Engineer: The nanobody covers a surface of FtcR, a flagellar transcriptional regulator from Hyphomicrobiales, made of an N-terminal loop, parts of two helices, an arginine-bearing loop and the C-terminal end.

The target sequence, possibly a single domain, is: REGSEPEIDGEPLPLPRRERRILEYLASNRGRRVTKTQVFNAIYGIFDEEVEENVVESHISKLRKKLREKLGHDPIDSKRFLGYRLVF

The starting nanobody is: QVQLVETGGGLVQPGGSLKLSCAASGSSVSSYEVGWYRQAPGKQRELVATMIGKIVFFSEDSVKGRFTISRDNAKNTVYLQMNSLKPEDTAVYYCNAKDGEAPDLQYWGQGTQVTVSS

Here is the predicted structure of the unmutated complex.
């Protein structure tokens, strides 16, 4: 589901490409919790060999902040060791 | 079980507008991902726009800004407002609803024809 920039209430939600791809991945898996490793594999390929999985945590932290600013709440639920899901 | 029925299609001139409606029955779709897809003759069905909570995803920039997806949960109905229509928008438009808790469980309408003729 790589498409154009998403919107909230008719207004653009500008996101860096990695944050947008994470949001799209979580949206595609709505209702299911996905692990950090699954997110990493969905947005990084074999040509990103020097990128560590922990980068996902930084992207998600930034994504949460932007979503909270637009929605008034954080729609990303995380459980330690189990991963992330989009909750509305 | 959810049943979806699309209405609002028709023939319109380029630059015109149409508002499609998708009435859901059987169960509420208020917690579902809802969306619109379209299929032009000889082409595969493609995403137009989907809505999860308040977040709207569009397939491409060419529909963004011209098309608006919305929902009225009290009426269990999803809408697609289409403005500045072009001949390339000619297709059968389908409503889709996907269960947020059971993502493999989804429902489709029978579709409504939109024809934009120059």
């Amino acid at each position: 589901r790589e498409g154009s920039e998403p919107e909230i209430d008719g207004e653009p939600l500008p996101l860096p490409r990695r944050e947008r791809r994470i949001l799209e991945y979580l949206a595609s898996n709505r209702g299911r919790r996905v692990t950090k490793t699954q997110v990493f594999n969905a947005i990084y390929g074999i040509f990103d060999e020097e990128v560590e999985e922990n980068v996902v945590e930084s992207h998600i932290s930034k994504l949460r902040k932007k979503l909270r600013e637009k929605l008034g709440h954080d729609p990303i639920d995380s459980k330690r060791f189990l991963g992330y899901r989009l909750v509305f | 079980q959810v049943q979806l029925v699309e209405t609002g299609g028709g023939l319109v001139q380029p630059g015109g507008s149409l508002k499609l409606s998708c009435a859901a029955s059987g169960s509420s779709v208020s917690s579902y991902e809802v969306g619109w897809y379209r299929q032009a003759p000889g082409k595969q069905r493609e995403l137009v726009a989907t809505m999860i909570g308040k977040i709207v995803f569009f397939s491409e920039d060419s529909v963004k800004g011209r098309f608006t997806i919305s929902r009225d949960n009290a009426k269990n109905t999803v809408y697609l407002q289409m403005n500045s229509l072009k001949p390339e928008d000619t297709a059968v438009y389908y409503c889709n609803a996907k269960d947020g808790e059971a993502p493999d469980l989804q429902y489709w309408g029978q579709g409504t024809q939109v024809t934009v003729s120059s």

How do they meet?

Analyst: Numbering runs sequentially along each chain, with no antibody scheme. The binder's CDR2 pairs its backbone with target S4 and E7 and covers a hydrophobic patch, while CDR1 and CDR3 meet target R30. All structures and binding effects here are computational calls, not measurements.

Engineer: In round one, how does I55→P with F57→N fare against the starting design?

Analyst: It is predicted to fare far worse. In CDR2, I55 rests against target I8 and F88, and F57 against P6, L23, E24 and A27. The variant has no reliable pose. Proline may distort the backbone and asparagine suits a greasy patch poorly, but their effects can't be separated.

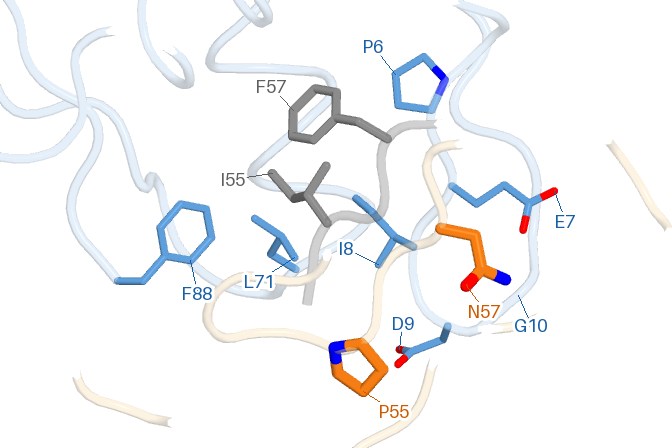
I55→P and F57→N, laid onto the earlier pose near target P6, I8 and F88, with old side chains gray, new ones orange and target residues blue. Dashes in these pictures mark polar contacts in a single prediction; a bond that most other predictions lack is treated as absent in the text.

Engineer: Is F58→Y a help, a hindrance or neither?

Analyst: Neither, by prediction. This CDR2 position keeps its backbone pairing with target S4 and adds another hydrogen bond there. Contact with E7 goes, as does binder K64's salt bridge to target E5, so gains and losses may cancel.

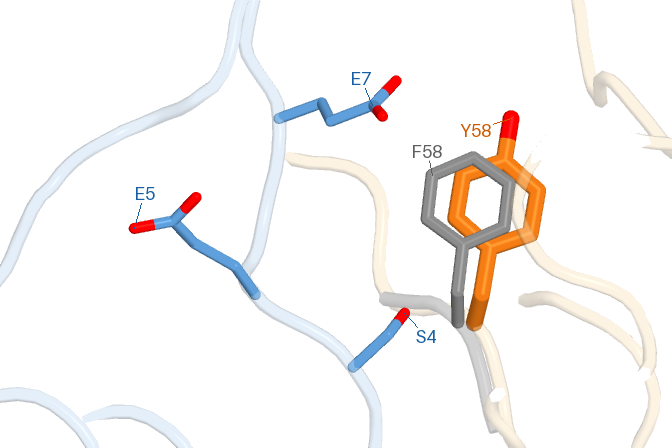
F58→Y beside target S4, E5 and E7.

Engineer: How does G100→P change affinity?

Analyst: It probably leaves predicted affinity unchanged. This CDR3 glycine only grazes target R30 and G31. Proline brings a backbone hydrogen bond with G31, apparently too little to matter.

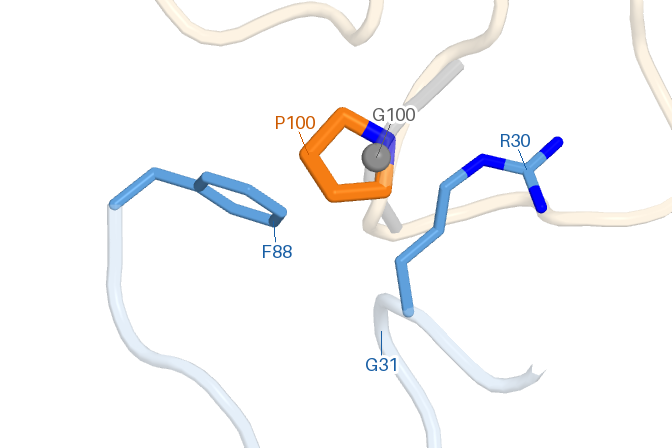
G100→P near target R30, G31 and F88.

Engineer: What happens to binding with T50→A?

Analyst: Modelled binding stays roughly the same. Neither residue holds a lasting target contact from this CDR2 position. Binder D61 gains a hydrogen bond to target S4, without evident benefit.

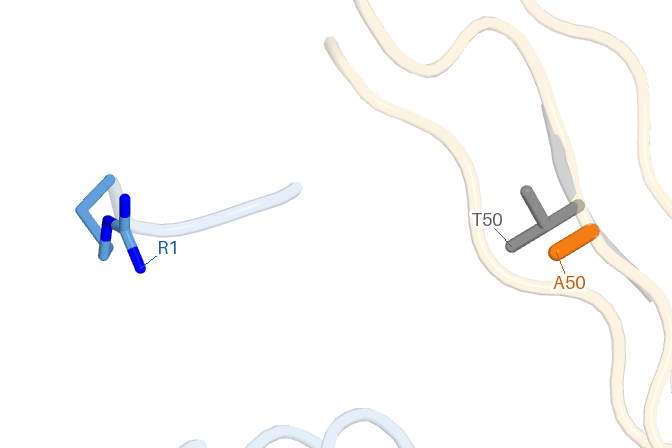
T50→A with target R1.

Engineer: Would E101→Y bind any differently from the running best?

Analyst: Essentially no differently, as computed. In CDR3, the glutamate merely brushes target R85 and the tyrosine brushes G31, so little seems to be traded.

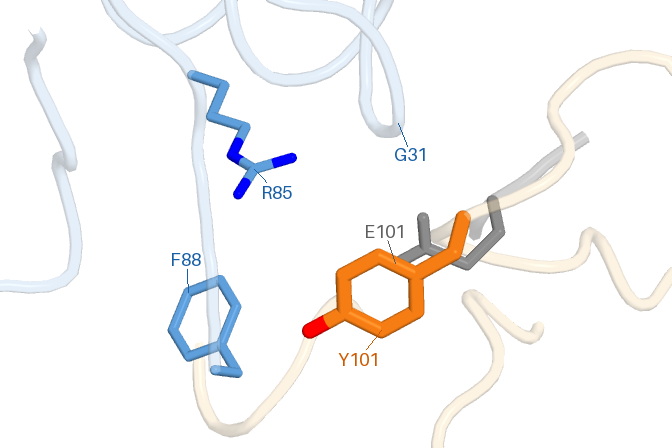
E101→Y near target G31, R85 and F88.

Engineer: How does F57→L fare?

Analyst: About equally in the prediction. Of the phenylalanine's partners, leucine keeps only target A27, but binder I55 now reaches target L23, perhaps compensating. The starting design remains the running best.

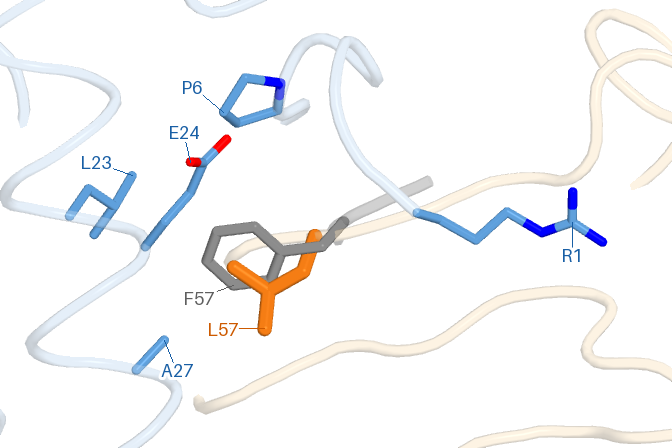
F57→L against target P6, L23, E24 and A27.

Engineer: What is your verdict on E33→S together with K54→R?

Analyst: A predicted help, and the pair becomes the running best. In CDR1, serine trades the glutamate's salt bridge to target R30 for a hydrogen bond. In CDR2, arginine keeps the lysine's contact with target L71 and adds contact with I8, a salt bridge to D9 and a hydrogen bond to L71's backbone. Its broad, charged tip suits bridging several partners, though neither replacement is tested alone.

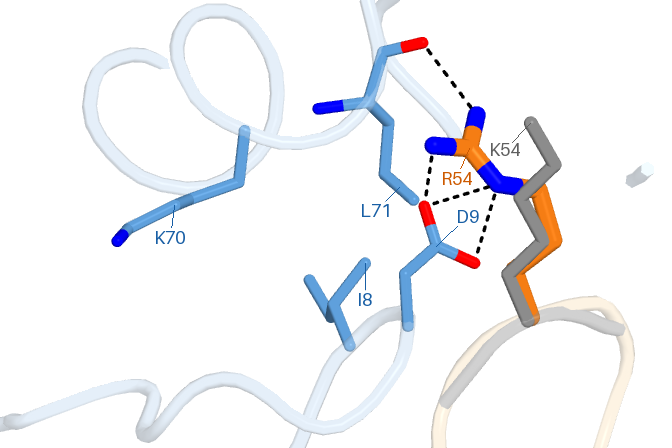
K54→R among target I8, D9, K70 and L71.

Engineer: What does G100→M do to affinity?

Analyst: It is expected to raise it, and is carried forward. Where glycine hardly reaches target R30 and G31, methionine lies against both, plus L86 and F88. Binder I52 also gains contact with L86. A long, flexible, nonpolar side chain seems to fill space that glycine, and proline earlier, leave open.

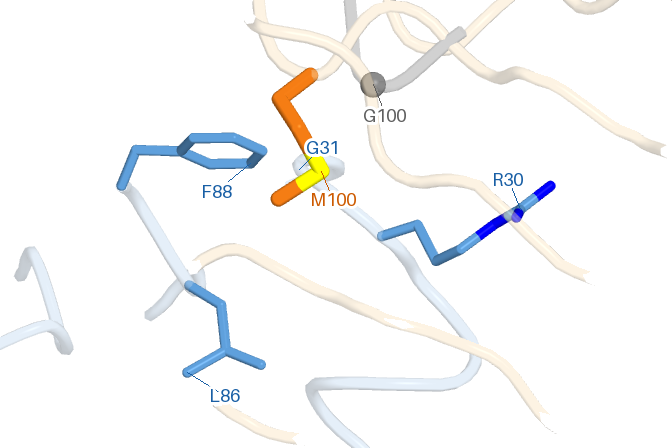
G100→M against target R30, G31, L86 and F88.

Engineer: What happens if we go with E101→P?

Analyst: Predicted binding gets weaker, so E101 stays. In the running best it now forms a salt bridge with target R85. Proline makes no stable contact, and binder I52 loses target L86. Tyrosine was tolerated before that bridge existed, so the cost may be the lost charge pair, proline's stiffness, or both.

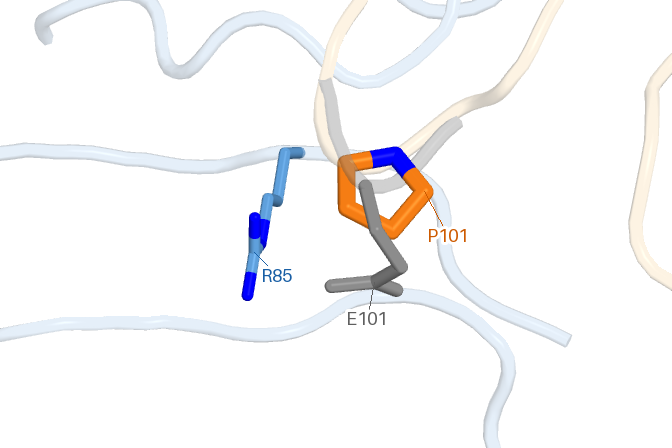
E101→P beside target R85.

Engineer: Would Q106→E bind any differently?

Analyst: Yes, more strongly in the model, and it joins the running best. This CDR3 position's hydrogen bond to target R30 becomes a salt bridge, and binder K98 no longer holds its positive charge close to R30. Glutamate keeps glutamine's shape, so the added charge is the likely reason.

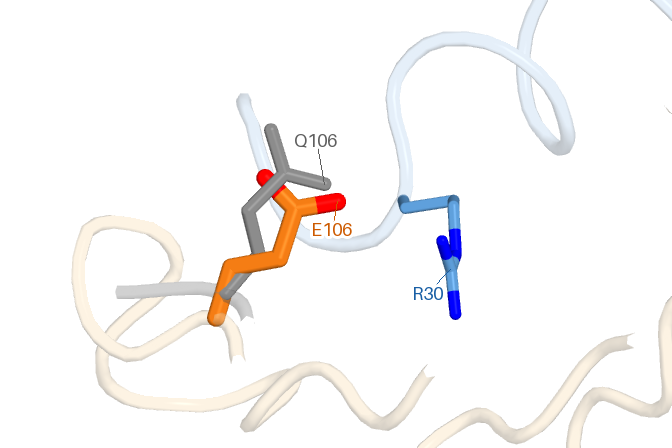
Q106→E beside target R30.

Engineer: How does T50→E with F58→S compare with the running best?

Analyst: It is computed to fare worse. T50 scarcely meets target R30, whereas E50 forms a salt bridge with it. Serine at 58 keeps the backbone pairing with target S4 but loses contact with E7, and binder R54 lets go of target I8 and K70. The new bridge apparently doesn't cover the losses, though neither replacement can be singled out.

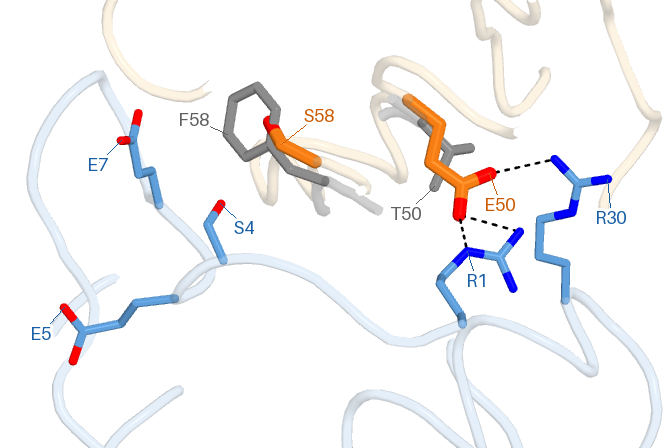
T50→E and F58→S with target S4, E5, E7 and R30.

Engineer: Do G53→L and P103→L together help or hinder?

Analyst: They are a large predicted hindrance. In CDR2, G53 only skims target F88, while leucine presses against V87 and F88. In CDR3, leucine keeps the proline's contact with target G31 but loses R32. Hydrogen bonds from binder Y37 to target R30 and binder M100 to target R85 also vanish. Glycine and proline often set a loop's shape, so either replacement could be disturbing the fit.

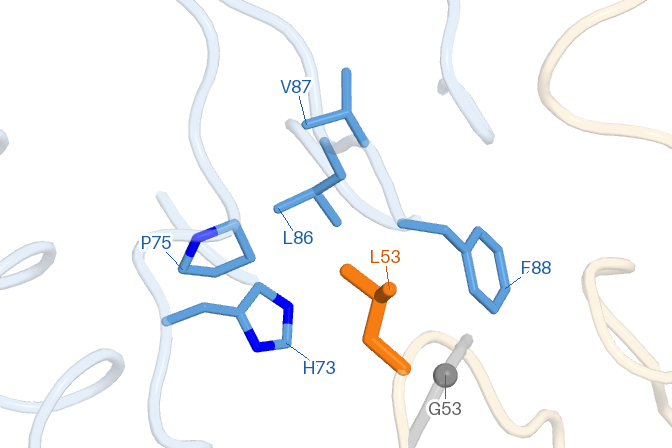
G53→L near target L86, V87 and F88.

Engineer: How does S33→T with F57→L change affinity?

Analyst: It probably lowers predicted affinity. S33 hydrogen-bonds to target R30, but threonine makes no lasting contact, and binder Y37 and N96 lose their bonds to R30 too. Leucine at 57 keeps target P6 and L23 and swaps A27 for E24. F57→L alone was neutral in the starting design, so I suspect threonine's extra methyl, although the background differs.

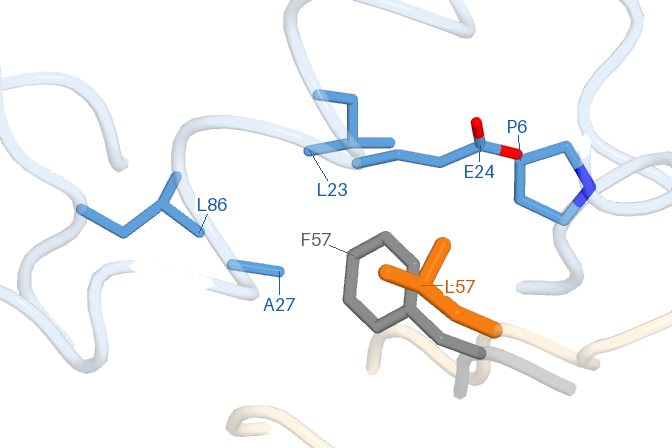
F57→L near target P6, L23, E24 and A27.

Engineer: What happens with I55→L and V56→M?

Analyst: Computed binding is roughly unchanged, so neither is kept. Leucine retains target I8 but gives up L71. Methionine preserves the valine's backbone bond with target E7 and adds contact with D9. These CDR2 swaps stay hydrophobic and preserve the pairing, which may explain the tolerance.

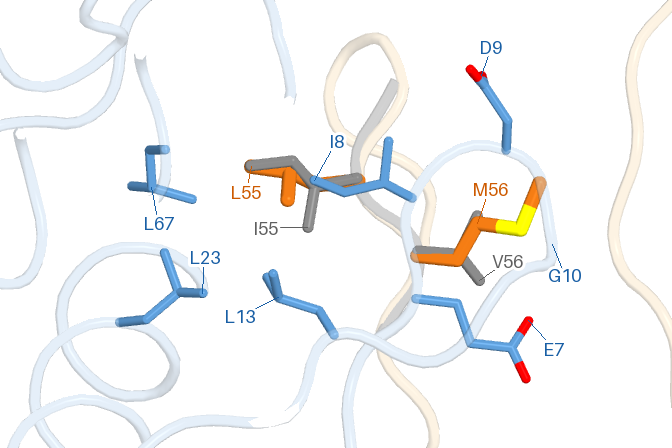
I55→L and V56→M along target E7, I8 and D9.

Engineer: Would V34→E alter binding?

Analyst: No, the prediction is essentially the same. Both residues at this CDR1 position sit at the fringe of target R30. Binder E106 loses its salt bridge to R30, and the contacts don't explain why that costs nothing.

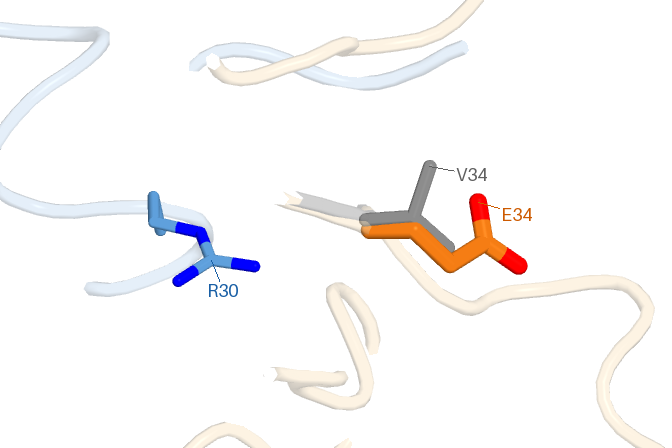
V34→E near target R30.

Engineer: How does K98→D fare?

Analyst: Worse, according to the model. This CDR3 lysine lies along target R30, near the like charge of R32. Aspartate keeps contact with R30 and adds a salt bridge, but binder S33 loses its backbone bond to R30 and binder P103 leaves target G31. Perhaps lysine's long chain supports the local arrangement in a way that outweighs charge.

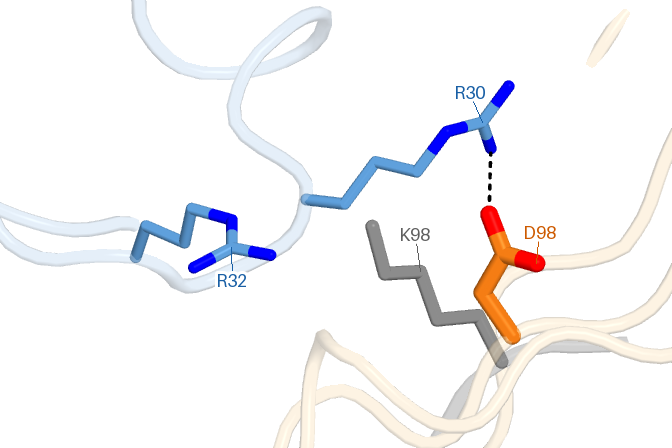
K98→D beside target R30 and R32.

Engineer: And your verdict on F58→S with M100→L?

Analyst: A predicted hindrance. Serine again holds target S4 through the backbone but loses E7. Leucine keeps target R30, G31, R85 and F88 but misses L86, and binder Y37 loses its bond to target R30. Both variants carrying F58→S fare worse, which hints that the ring matters, but that replacement never appears alone.

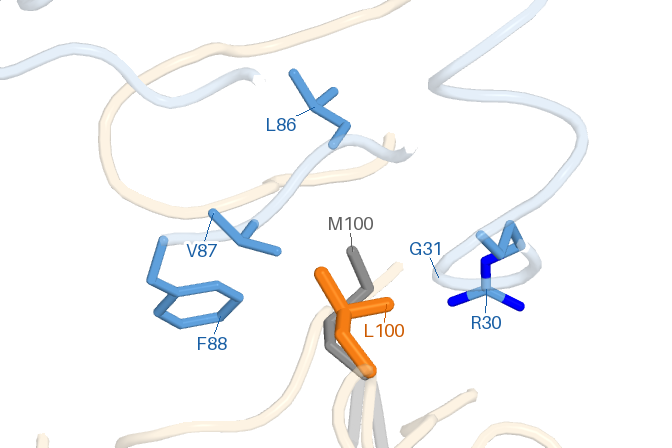
M100→L near target R30, G31, L86 and F88.

Engineer: Which design comes out best overall?

Analyst: The one carrying E33→S, K54→R, G100→M and Q106→E. It is predicted to bind far better than the start, with a confidently modelled interface.

Its sequence is: QVQLVETGGGLVQPGGSLKLSCAASGSSVSSYSVGWYRQAPGKQRELVATMIGRIVFFSEDSVKGRFTISRDNAKNTVYLQMNSLKPEDTAVYYCNAKDMEAPDLEYWGQGTQVTVSS

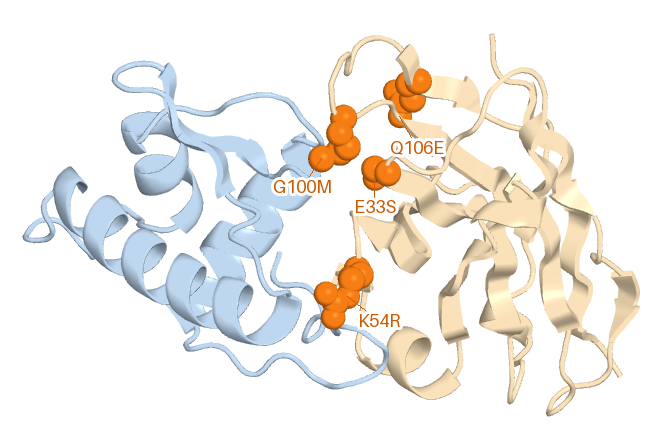
The whole final complex, with the target pale blue, the binder pale orange and side chains that differ from the start as orange spheres.

Engineer: So what does this target want from a binder?

Analyst: The predictions favor a polar cluster around target R30: a small serine at binder 33, hydrogen bonds from Y37 and N96, glutamate at 106, and K98 alongside. Binder E101 and D104 complement target R85 and R32.

They also favor nonpolar cover, with methionine at binder 100 reaching target L86 and F88, and hydrophobic residues at 52, 55 and 57 over target I8, L23, A27 and L71. Binder 56 and 58 pair their backbones with the target's N-terminal loop, preferably with an aromatic ring at 58, while arginine at 54 links target D9 and L71.

They argue against crowding target R30 with more acids, since new salt bridges from binder 50 and 98 both come in variants predicted to be weaker. Proline at 101 is also disfavored, and the largest predicted losses come from pairing proline at 55 with a polar 57, or replacing both G53 and P103 with leucine.